# Antibody mutations at the surface of Gemella holo-[acyl-carrier-protein] synthase

The antibody Fv described here covered a patch of strands, loops and helix edges on Gemella holo-[acyl-carrier-protein] synthase. This surface mixed acidic side chains with lysines and tyrosines, and included the C-terminal tail.

Target sequence: MIYGIGCDIVDIHRFEKYVDDKKRLEKLYTENELNEFYKITNHRRKMEFLAGRFAVKEATSKALGVGISKDFSFHDVEVKKDYRGKPYIEYKDFITHLTISHTDTTVVAFVILEKGDTNNDY

Starting Fv: VH: QVQLVQSGAEVKKPGASVKVSCKASGYSFIVHDVHWVRQAPGQGLEWMGRIDPLLNSQKYAPRLQDRVTMTRDTSTSTVYMELSSLRSEDTAVYYCARTNGQTLDYWGQGTTVTVSS VL: DVVMTQSPLSLPVTLGQPASISCKSSQSLVNRRGRINLNWFQQRPGQSPRRLIYEASIRTSGVPDRFSGSGSGTDFTLKISRVEAEDVGVYYCMQNLRYPWTFGQGTRLEIK

In silico complex, binder last:
């Protein structure tokens, strides 16, 4: 059963000034996400990475509901990659689905949270 | 900085109930689940269940589900575990522990519950 | 329930020597995303358990690098490259793939 759905749209250019702001990045992104980020050399790809991860975290907050956004930390959600390189999240016992798409200027993320009878065992 | 502080030791008779508290601080209480794990004297660890403070939903170990109740109070950032119909084999140290999205990263100090006739 | 089996249950080790603890699960601990749901905890005498390793091989922040975890599927190993006096205690593996979460029996590490 679907518990919630969230969507967020983010301007990629917004992240240009964050690319070199280590303290701001450490507030918004997990250590594992930043380790991945620092391997990127292309400036455009850096901004897309930051914007995409930010959009997923915002969409997750929205899928959880308005009351949660006050207590929701961006570190509480980490965007990971599976063996195919596809991005995903794991959060509590939810079955999670996400997709990220972008243009030259904009990133969109969609997150669906489903409740199942068991956690992520399948 | 993250702390889970549990209530003090309890001595109970068989058939009674016990309610152990676990007060959380230093993190966003509702975002992380709290689990309860117990350890009988000289024995290993037994998972009892967990509570999701966001959803107020619980999962209990099947062996305990008829006797255990987990609740939370968001205004005090506190989780409670109540075990009823106590038996001597329920004598144990009871731990609360939180997840950080992975597994149990921070544990309370433990609460000794002694059940003796 | 997923059964977790540790060996040995008692492990006397000479100070400065390596130690190795085995943990086997009754079923694969890999979820649909490829995450390995195997954890190692240390319990020093008189203390609460502390997490050493998660996802079979990732050290918790602040855990010394002499601790390492490995394994896949159903067979897992915790290694201590050089045992120190502070490593005395009981070590537990735990699976977090399926409820109820289950622990191994524990391995008591002692300095002989």
């Amino acid at each position: 059963m679907i518990y919630g759905i969230g969507c967020d749209i983010v301007d990629i250019h917004r992240f240009e000034k964050y690319v070199d702001d280590k303290k701001r990045l450490e507030k918004l992104y997990t250590e594992n996400e930043l380790n991945e980020f620092y391997k990127i050399t292309n400036h455009r790809r850096k901004m897309e990475f930051l914007a995409g991860r930010f959009a997923v975290k915002e969409a997750t907050s929205k899928a959880l509901g308005v009351g949660i956004s006050k207590d929701f930390s961006f570190h509480d959600v980490e965007v990971k990659k599976d063996y195919r390189g596809k991005p995903y999240i794991e959060y509590k016992d939810f079955i999670t689905h996400l997709t990220i798409s972008h243009t030259d200027t904009t990133v969109v993320a969609f997150v669906i949270l489903e409740k199942g009878d068991t956690n992520n065992d399948y | 900085q993250v702390q889970l502080v549990q209530s003090g030791a309890e001595v109970k008779k068989p058939g009674a109930s016990v309610k152990v508290s676990c007060k959380a601080s230093g993190y966003s209480f509702i975002v992380h689940d709290v689990h309860w794990v117990r350890q009988a004297p000289g024995q290993g660890l037994e998972w009892m269940g967990r509570i999701d403070p966001l959803l107020n939903s619980q999962k209990y170990a099947p062996r305990l589900q008829d006797r255990v109740t987990m609740t939370r109070d968001t205004s005090t950032s506190t989780v409670y575990m109540e075990l009823s119909s106590l038996r001597s084999e329920d004598t144990a140290v009871y731990y609360c522990a939180r997840t950080n999205g992975q597994t149990l990263d921070y544990w309370g100090q433990g609460t000794t519950v002694t059940v003796s006739s | 329930d997923v059964v977790m089996t540790q060996s040995p249950l008692s492990l006397p080790v000479t100070l400065g020597q390596p130690a190795s603890i085995s943990c086997k699960s009754s079923q694969s601990l890999v979820n649909r995303r490829g995450r390995i749901n195997l954890n190692w905890f240390q319990q020093r005498p008189g203390q609460s358990p502390r997490r050493l390793i998660y996802e079979a091989s990732i050290r918790t922040s602040g855990v010394p690098d002499r601790f390492s975890g490995s394994g896949s599927g159903t067979d897992f190993t915790l290694k201590i490259s050089r045992v120190e006096a502070e490593d005395v205690g009981v070590y537990y593996c735990m699976q977090n793939l399926r409820y109820p979460w289950t622990f191994g029996q524990g391995t008591r590490l002692e300095i002989k």

All structures and binding outcomes were computed, with no laboratory measurement behind them. The prefixes H: and L: mark the antibody's heavy and light chains, each numbered sequentially, and target residues have no prefix. Each variant was made from, and compared with, the best design so far, called the baseline.

## H:Asp52 to Leu and L:Arg98 to Leu

H:Asp52 formed a salt bridge with Lys92, while L:Arg98 grazed Asn119. Replacing both with leucine left predicted binding about the same, and the baseline stood. The pose shifted, placing H:Leu52 against Lys115 and L:Leu98 near Thr118 and Asn120. Lys92 lost its salt bridges but gained packing from H:Val31 and H:His32, which may have compensated.

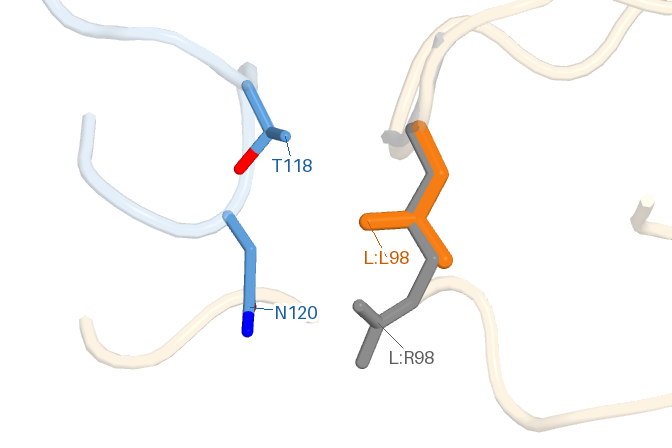
L:Arg98 to Leu near Thr118 and Asn120, with the old binder laid onto the new pose (old side chain gray, new orange, target residues blue). Each close-up shows one of several predicted models, with close polar atoms joined by dashes; some don't hold up in repeat predictions, and the text doesn't count them.

## L:Tyr99 to Pro

L:Tyr99, in CDR-L3, hydrogen-bonded to Asp93 and rested against it and Asn119. The proline variant was expected to be a weaker binder and was dropped. It could not be placed reliably on the target, plausibly because proline lacks the aromatic ring and hydroxyl and also constrains the backbone.

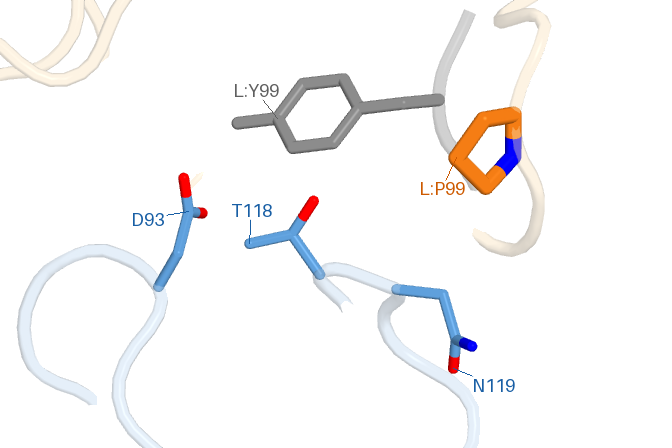
L:Tyr99 to Pro, with Asp93, Thr118 and Asn119.

## H:Arg50 to Leu

H:Arg50, in CDR-H2, made a salt bridge with Asp93. By the model, leucine made the antibody less likely to bind, so arginine stayed. No dependable pose emerged, suggesting that Asp93 needed a positive partner here.

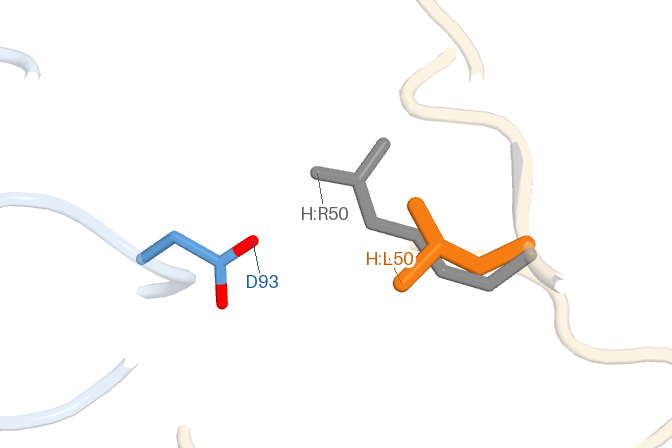
H:Arg50 to Leu beside Asp93.

## H:Val31 to Phe

H:Val31, in CDR-H1, lay against Asp76 and Tyr91, and its backbone hydrogen-bonded to Tyr91 and Lys92. Phenylalanine was expected to give a stronger binder, and this variant became the baseline. The ring reached Leu64 and Val66 while the backbone bond to Tyr91 persisted. Covering these nonpolar side chains probably explained the gain, although H:His32 also gained packing with Asp76, and L:Tyr54 a hydrogen bond to Asn32.

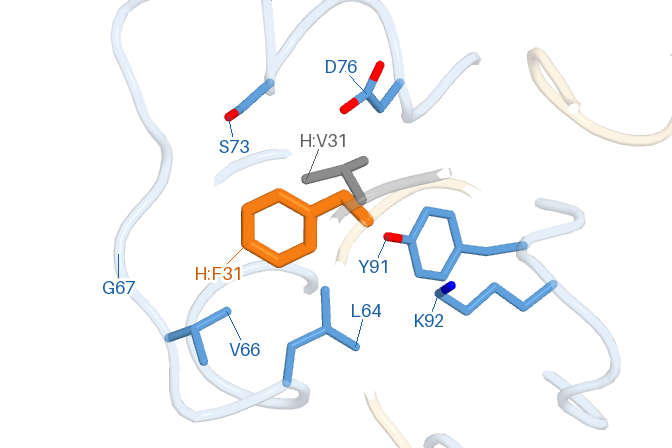
H:Val31 to Phe among Leu64, Val66, Asp76, Tyr91 and Lys92.

## H:Arg50 to Lys, H:Lys59 to Val and L:Ile58 to Leu

H:Arg50 paired with Asp93, whereas H:Lys59 only brushed Thr118 and L:Ile58 only brushed Asn32. The model rated the triple variant more likely to bind, and all three mutations were carried forward. H:Lys50 preserved the salt bridge, H:Val59 settled against Thr118, and L:Leu58 made no lasting contact. Valine may have suited threonine's methyl group, but no mutation's contribution was isolated.

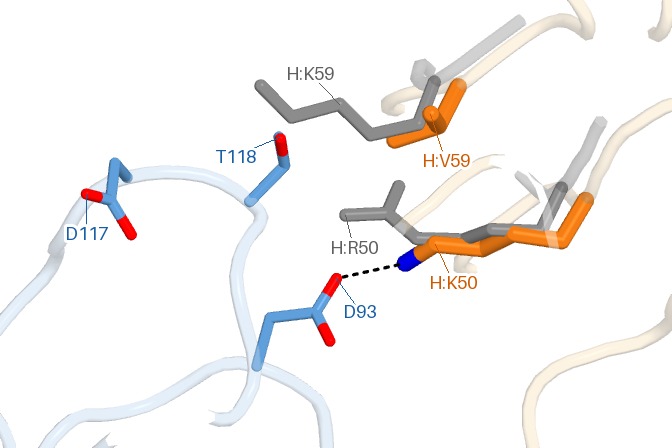
H:Lys59 to Val and H:Arg50 to Lys, with Asp93, Asp117 and Thr118.

## H:Lys50 to Ile, H:Leu55 to Met and L:Arg33 to Met

H:Lys50 bridged to Asp93, H:Leu55 touched Tyr3, and L:Arg33 lay against Tyr88 while hydrogen-bonding to Thr96. A far weaker binder was predicted, and the baseline was kept. The model found no convincing arrangement of the complex. Removing two positive, hydrogen-bonding groups together was the likely cause, consistent with the earlier leucine at H:50.

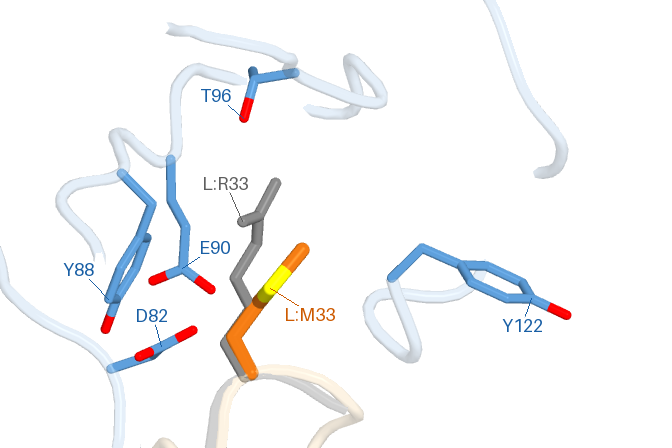
L:Arg33 to Met near Tyr88, Glu90 and Thr96, with the variant laid onto the earlier pose.

## L:Arg33 to Lys

L:Arg33, in CDR-L1, contacted Tyr88 and hydrogen-bonded to both the backbone and side chain of Thr96. With lysine, binding was less likely by the model, and arginine was retained. Lysine still met Tyr88 but lost the bonds to Thr96. Because the charge was unchanged, arginine's branched guanidinium group appeared to be what mattered.

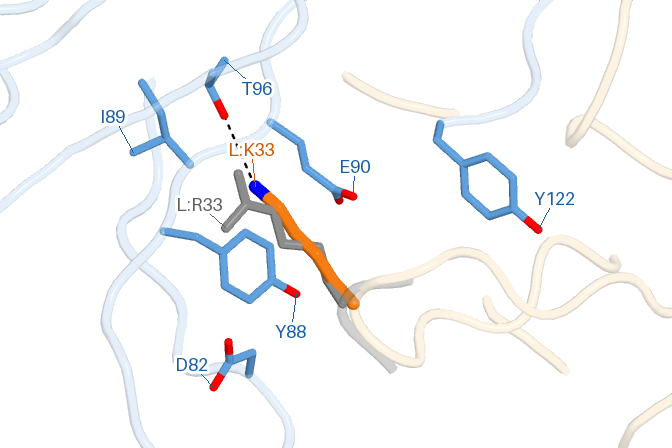
L:Arg33 to Lys, with Asp82, Tyr88, Glu90 and Thr96.

## L:Arg32 to Tyr, L:Arg33 to Ile and L:Tyr54 to His

L:Arg32 leaned on Tyr122, L:Arg33 engaged Tyr88 and Thr96, and the framework residue L:Tyr54 lightly touched Asn32. This combination was expected to bind much more weakly and was set aside. It gave no reliable pose. Isoleucine's side chain cannot hydrogen-bond to Thr96, which probably contributed, though the other mutations may have added to the loss.

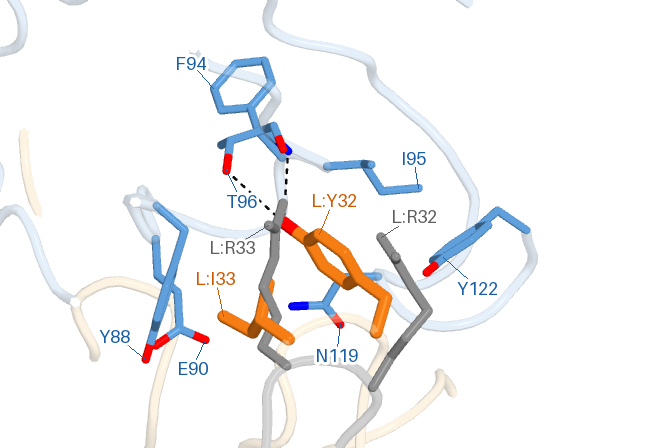
L:Arg32 to Tyr and L:Arg33 to Ile, with Tyr88, Thr96 and Tyr122.

## H:Phe31 to Ile and L:Tyr99 to Phe

H:Phe31 sat among Leu64, Val66, Asp71 and Phe72, while L:Tyr99 hydrogen-bonded to Asp93 and packed against it and Thr118. The variant was far less likely to bind, by the model, and neither mutation was kept. H:Ile31 touched Phe72 and Asp76 but no longer covered Leu64 or Val66. L:Phe99 retained only Thr118, and H:Asp52 came close to the like-charged Asp93. Both the lost nonpolar packing and the missing hydroxyl may have mattered.

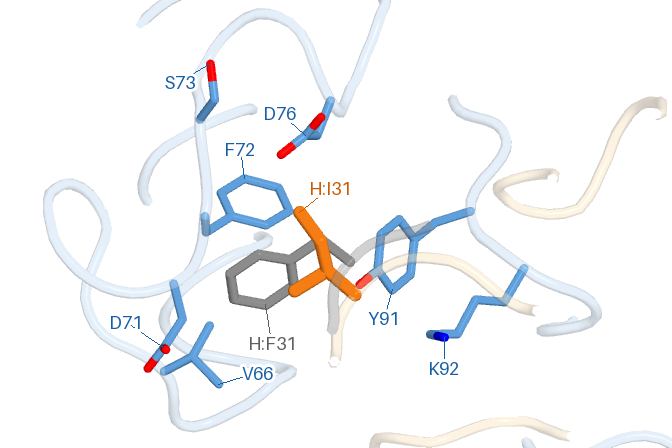
H:Phe31 to Ile, with Val66, Asp71, Phe72 and Asp76.

## H:Asp33 to Asn and H:Gly101 to Gln

H:Asp33 formed a salt bridge with Lys92 but also lay near the negative Asp93. H:Gly101, in CDR-H3, had no steady contact. Together the mutations were expected to yield a stronger binder, and both entered the baseline. H:Asn33 packed against Lys92, and H:Gln101 skimmed Thr30, His75, Asp76 and Glu78. Relief of repulsion from Asp93 may have outweighed the lost salt bridge, although the glutamine could also have helped.

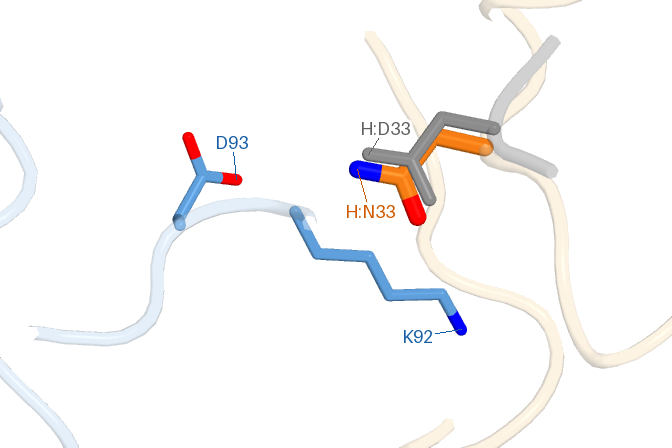
H:Asp33 to Asn beside Lys92 and Asp93.

## L:Arg98 to Lys

In this baseline, L:Arg98 hydrogen-bonded to Asn119 and formed a salt bridge with Asp121. Lysine left the antibody about as likely to bind, by the model, and was not adopted. It made only glancing contact with Asp121, suggesting that these bonds to the tail contributed little.

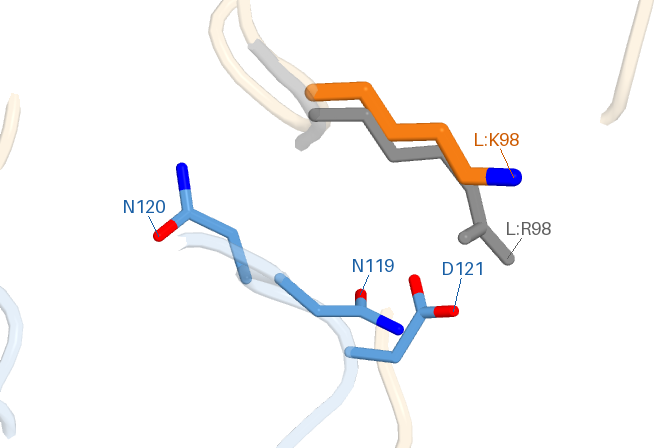
L:Arg98 to Lys, with Asn119, Asn120 and Asp121.

## L:Arg32 to Lys

L:Arg32 rested on the terminal Tyr122. Expected binding strength hardly changed with lysine, so the baseline remained. The new side chain lay against Asp121 instead, and one tail contact seemed to serve about as well as another.

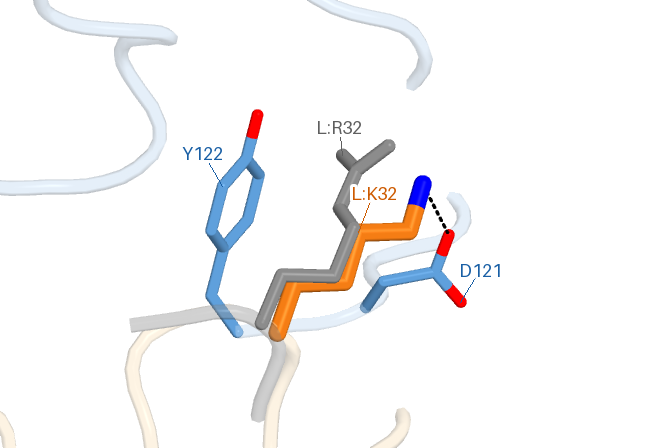
L:Arg32 to Lys beside Asp121 and Tyr122.

## H:Ser28 to Lys, H:Lys50 to Arg and L:Asn31 to Lys

H:Ser28 hydrogen-bonded to the Asp71 backbone, H:Lys50 paired with Asp93, and L:Asn31 hydrogen-bonded to Glu90. The model judged this variant much less likely to bind, and it was discarded. In a shifted pose, H:Lys28 scarcely reached Asp71, H:Arg50 paired with Asp117, and L:Lys31 bonded to Thr118. H:Phe31 left Val66 and Asp71. Arginine at H:50 had reached Asp93 in earlier designs, so the long lysines replacing short polar residues were the likelier cause.

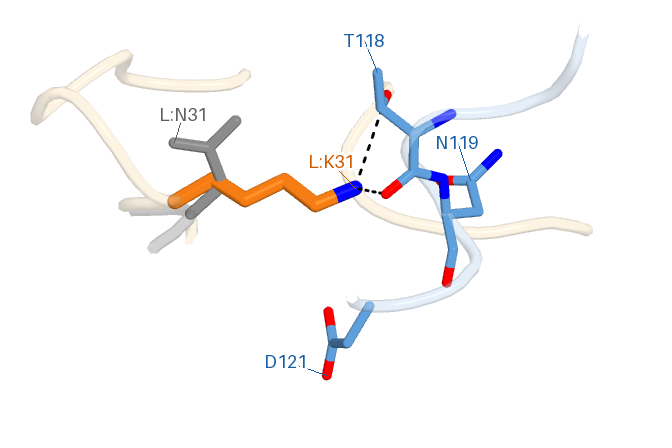
L:Asn31 to Lys near Thr118, Asn119 and Asp121, with the old binder laid onto the new pose.

## H:Asp52 to Ser and L:Arg33 to Tyr

H:Asp52 held Lys92 in a salt bridge, and L:Arg33 engaged Tyr88 and Thr96. Predicted binding was far weaker, leaving the baseline unchanged. The antibody moved, with H:Ser52 just reaching Lys115 and Asp117, and L:Tyr33 grazing Asp82 and Tyr83. Since an earlier variant had tolerated losing H:Asp52, the missing bonds to Thr96 were a plausible cause, though the effects were not separated.

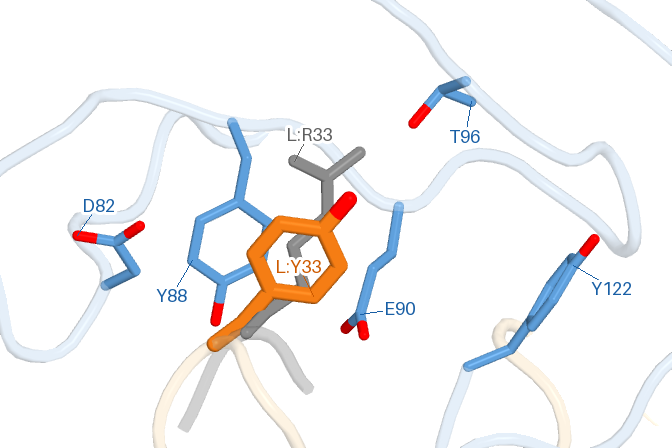
L:Arg33 to Tyr, with Asp82, Tyr88 and Thr96.

## H:Leu54 to Glu and H:Val59 to Ala

H:Leu54 lay loosely against Tyr3, Leu64 and Lys92, and H:Val59 contacted Thr118. The variant was expected to be a much weaker binder and was not retained. H:Glu54 gained a hydrogen bond to Tyr3 and a salt bridge with Lys115, but H:Ala59 lost steady contact. The pose shifted, breaking the bonds from H:Ser28 to Asp71 and from H:Ile30 to Lys92. The new charge pair may have drawn the antibody out of position as its hold on Thr118 loosened.

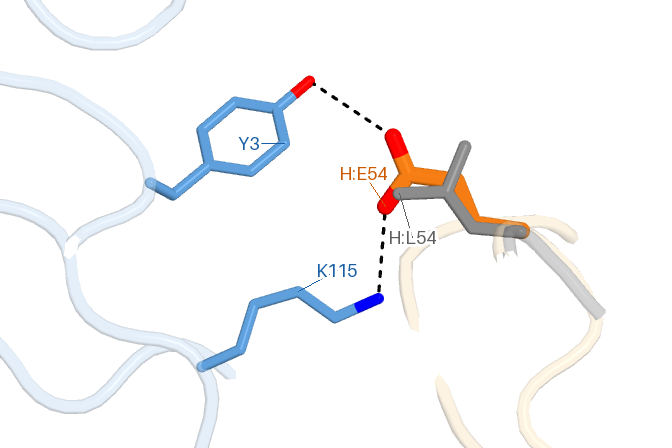
H:Leu54 to Glu near Tyr3 and Lys115, with the old binder laid onto the new pose.

## The final design and what the predictions favored

The best design combined H:Val31 to Phe, H:Asp33 to Asn, H:Arg50 to Lys, H:Lys59 to Val, H:Gly101 to Gln and L:Ile58 to Leu. It was expected to be a far stronger binder than the starting Fv, and its interface was modelled with confidence.

Final Fv: VH: QVQLVQSGAEVKKPGASVKVSCKASGYSFIFHNVHWVRQAPGQGLEWMGKIDPLLNSQVYAPRLQDRVTMTRDTSTSTVYMELSSLRSEDTAVYYCARTNQQTLDYWGQGTTVTVSS VL: DVVMTQSPLSLPVTLGQPASISCKSSQSLVNRRGRINLNWFQQRPGQSPRRLIYEASLRTSGVPDRFSGSGSGTDFTLKISRVEAEDVGVYYCMQNLRYPWTFGQGTRLEIK

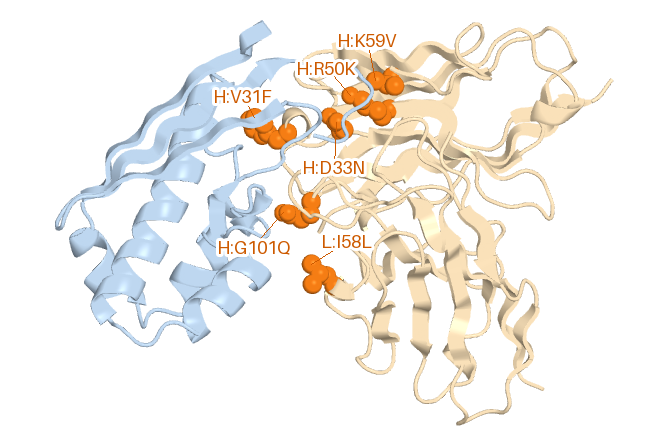
The final complex, with the target pale blue, the binder pale orange and side chains that differ from the start as orange spheres.

The predictions favored three main anchors: phenylalanine at H:31 over Leu64, Val66 and Phe72; a positive side chain at H:50 with tyrosine at L:99, both engaging Asp93; and arginine at L:33 against Tyr88 and Thr96. Neutral asparagine at H:33, valine at H:59 and glutamine at H:101 were favored only as parts of combinations. The tail contacts at L:32 and L:98 were more forgiving, and each accepted lysine.

The model disfavored nonpolar residues at H:50, proline at L:99 and every tested replacement of L:Arg33. Combined mutations also argued, less directly, for keeping short polar residues at H:28 and L:31 and avoiding an acid at H:54, since new bonds in those variants came with a displaced pose and much weaker predicted binding.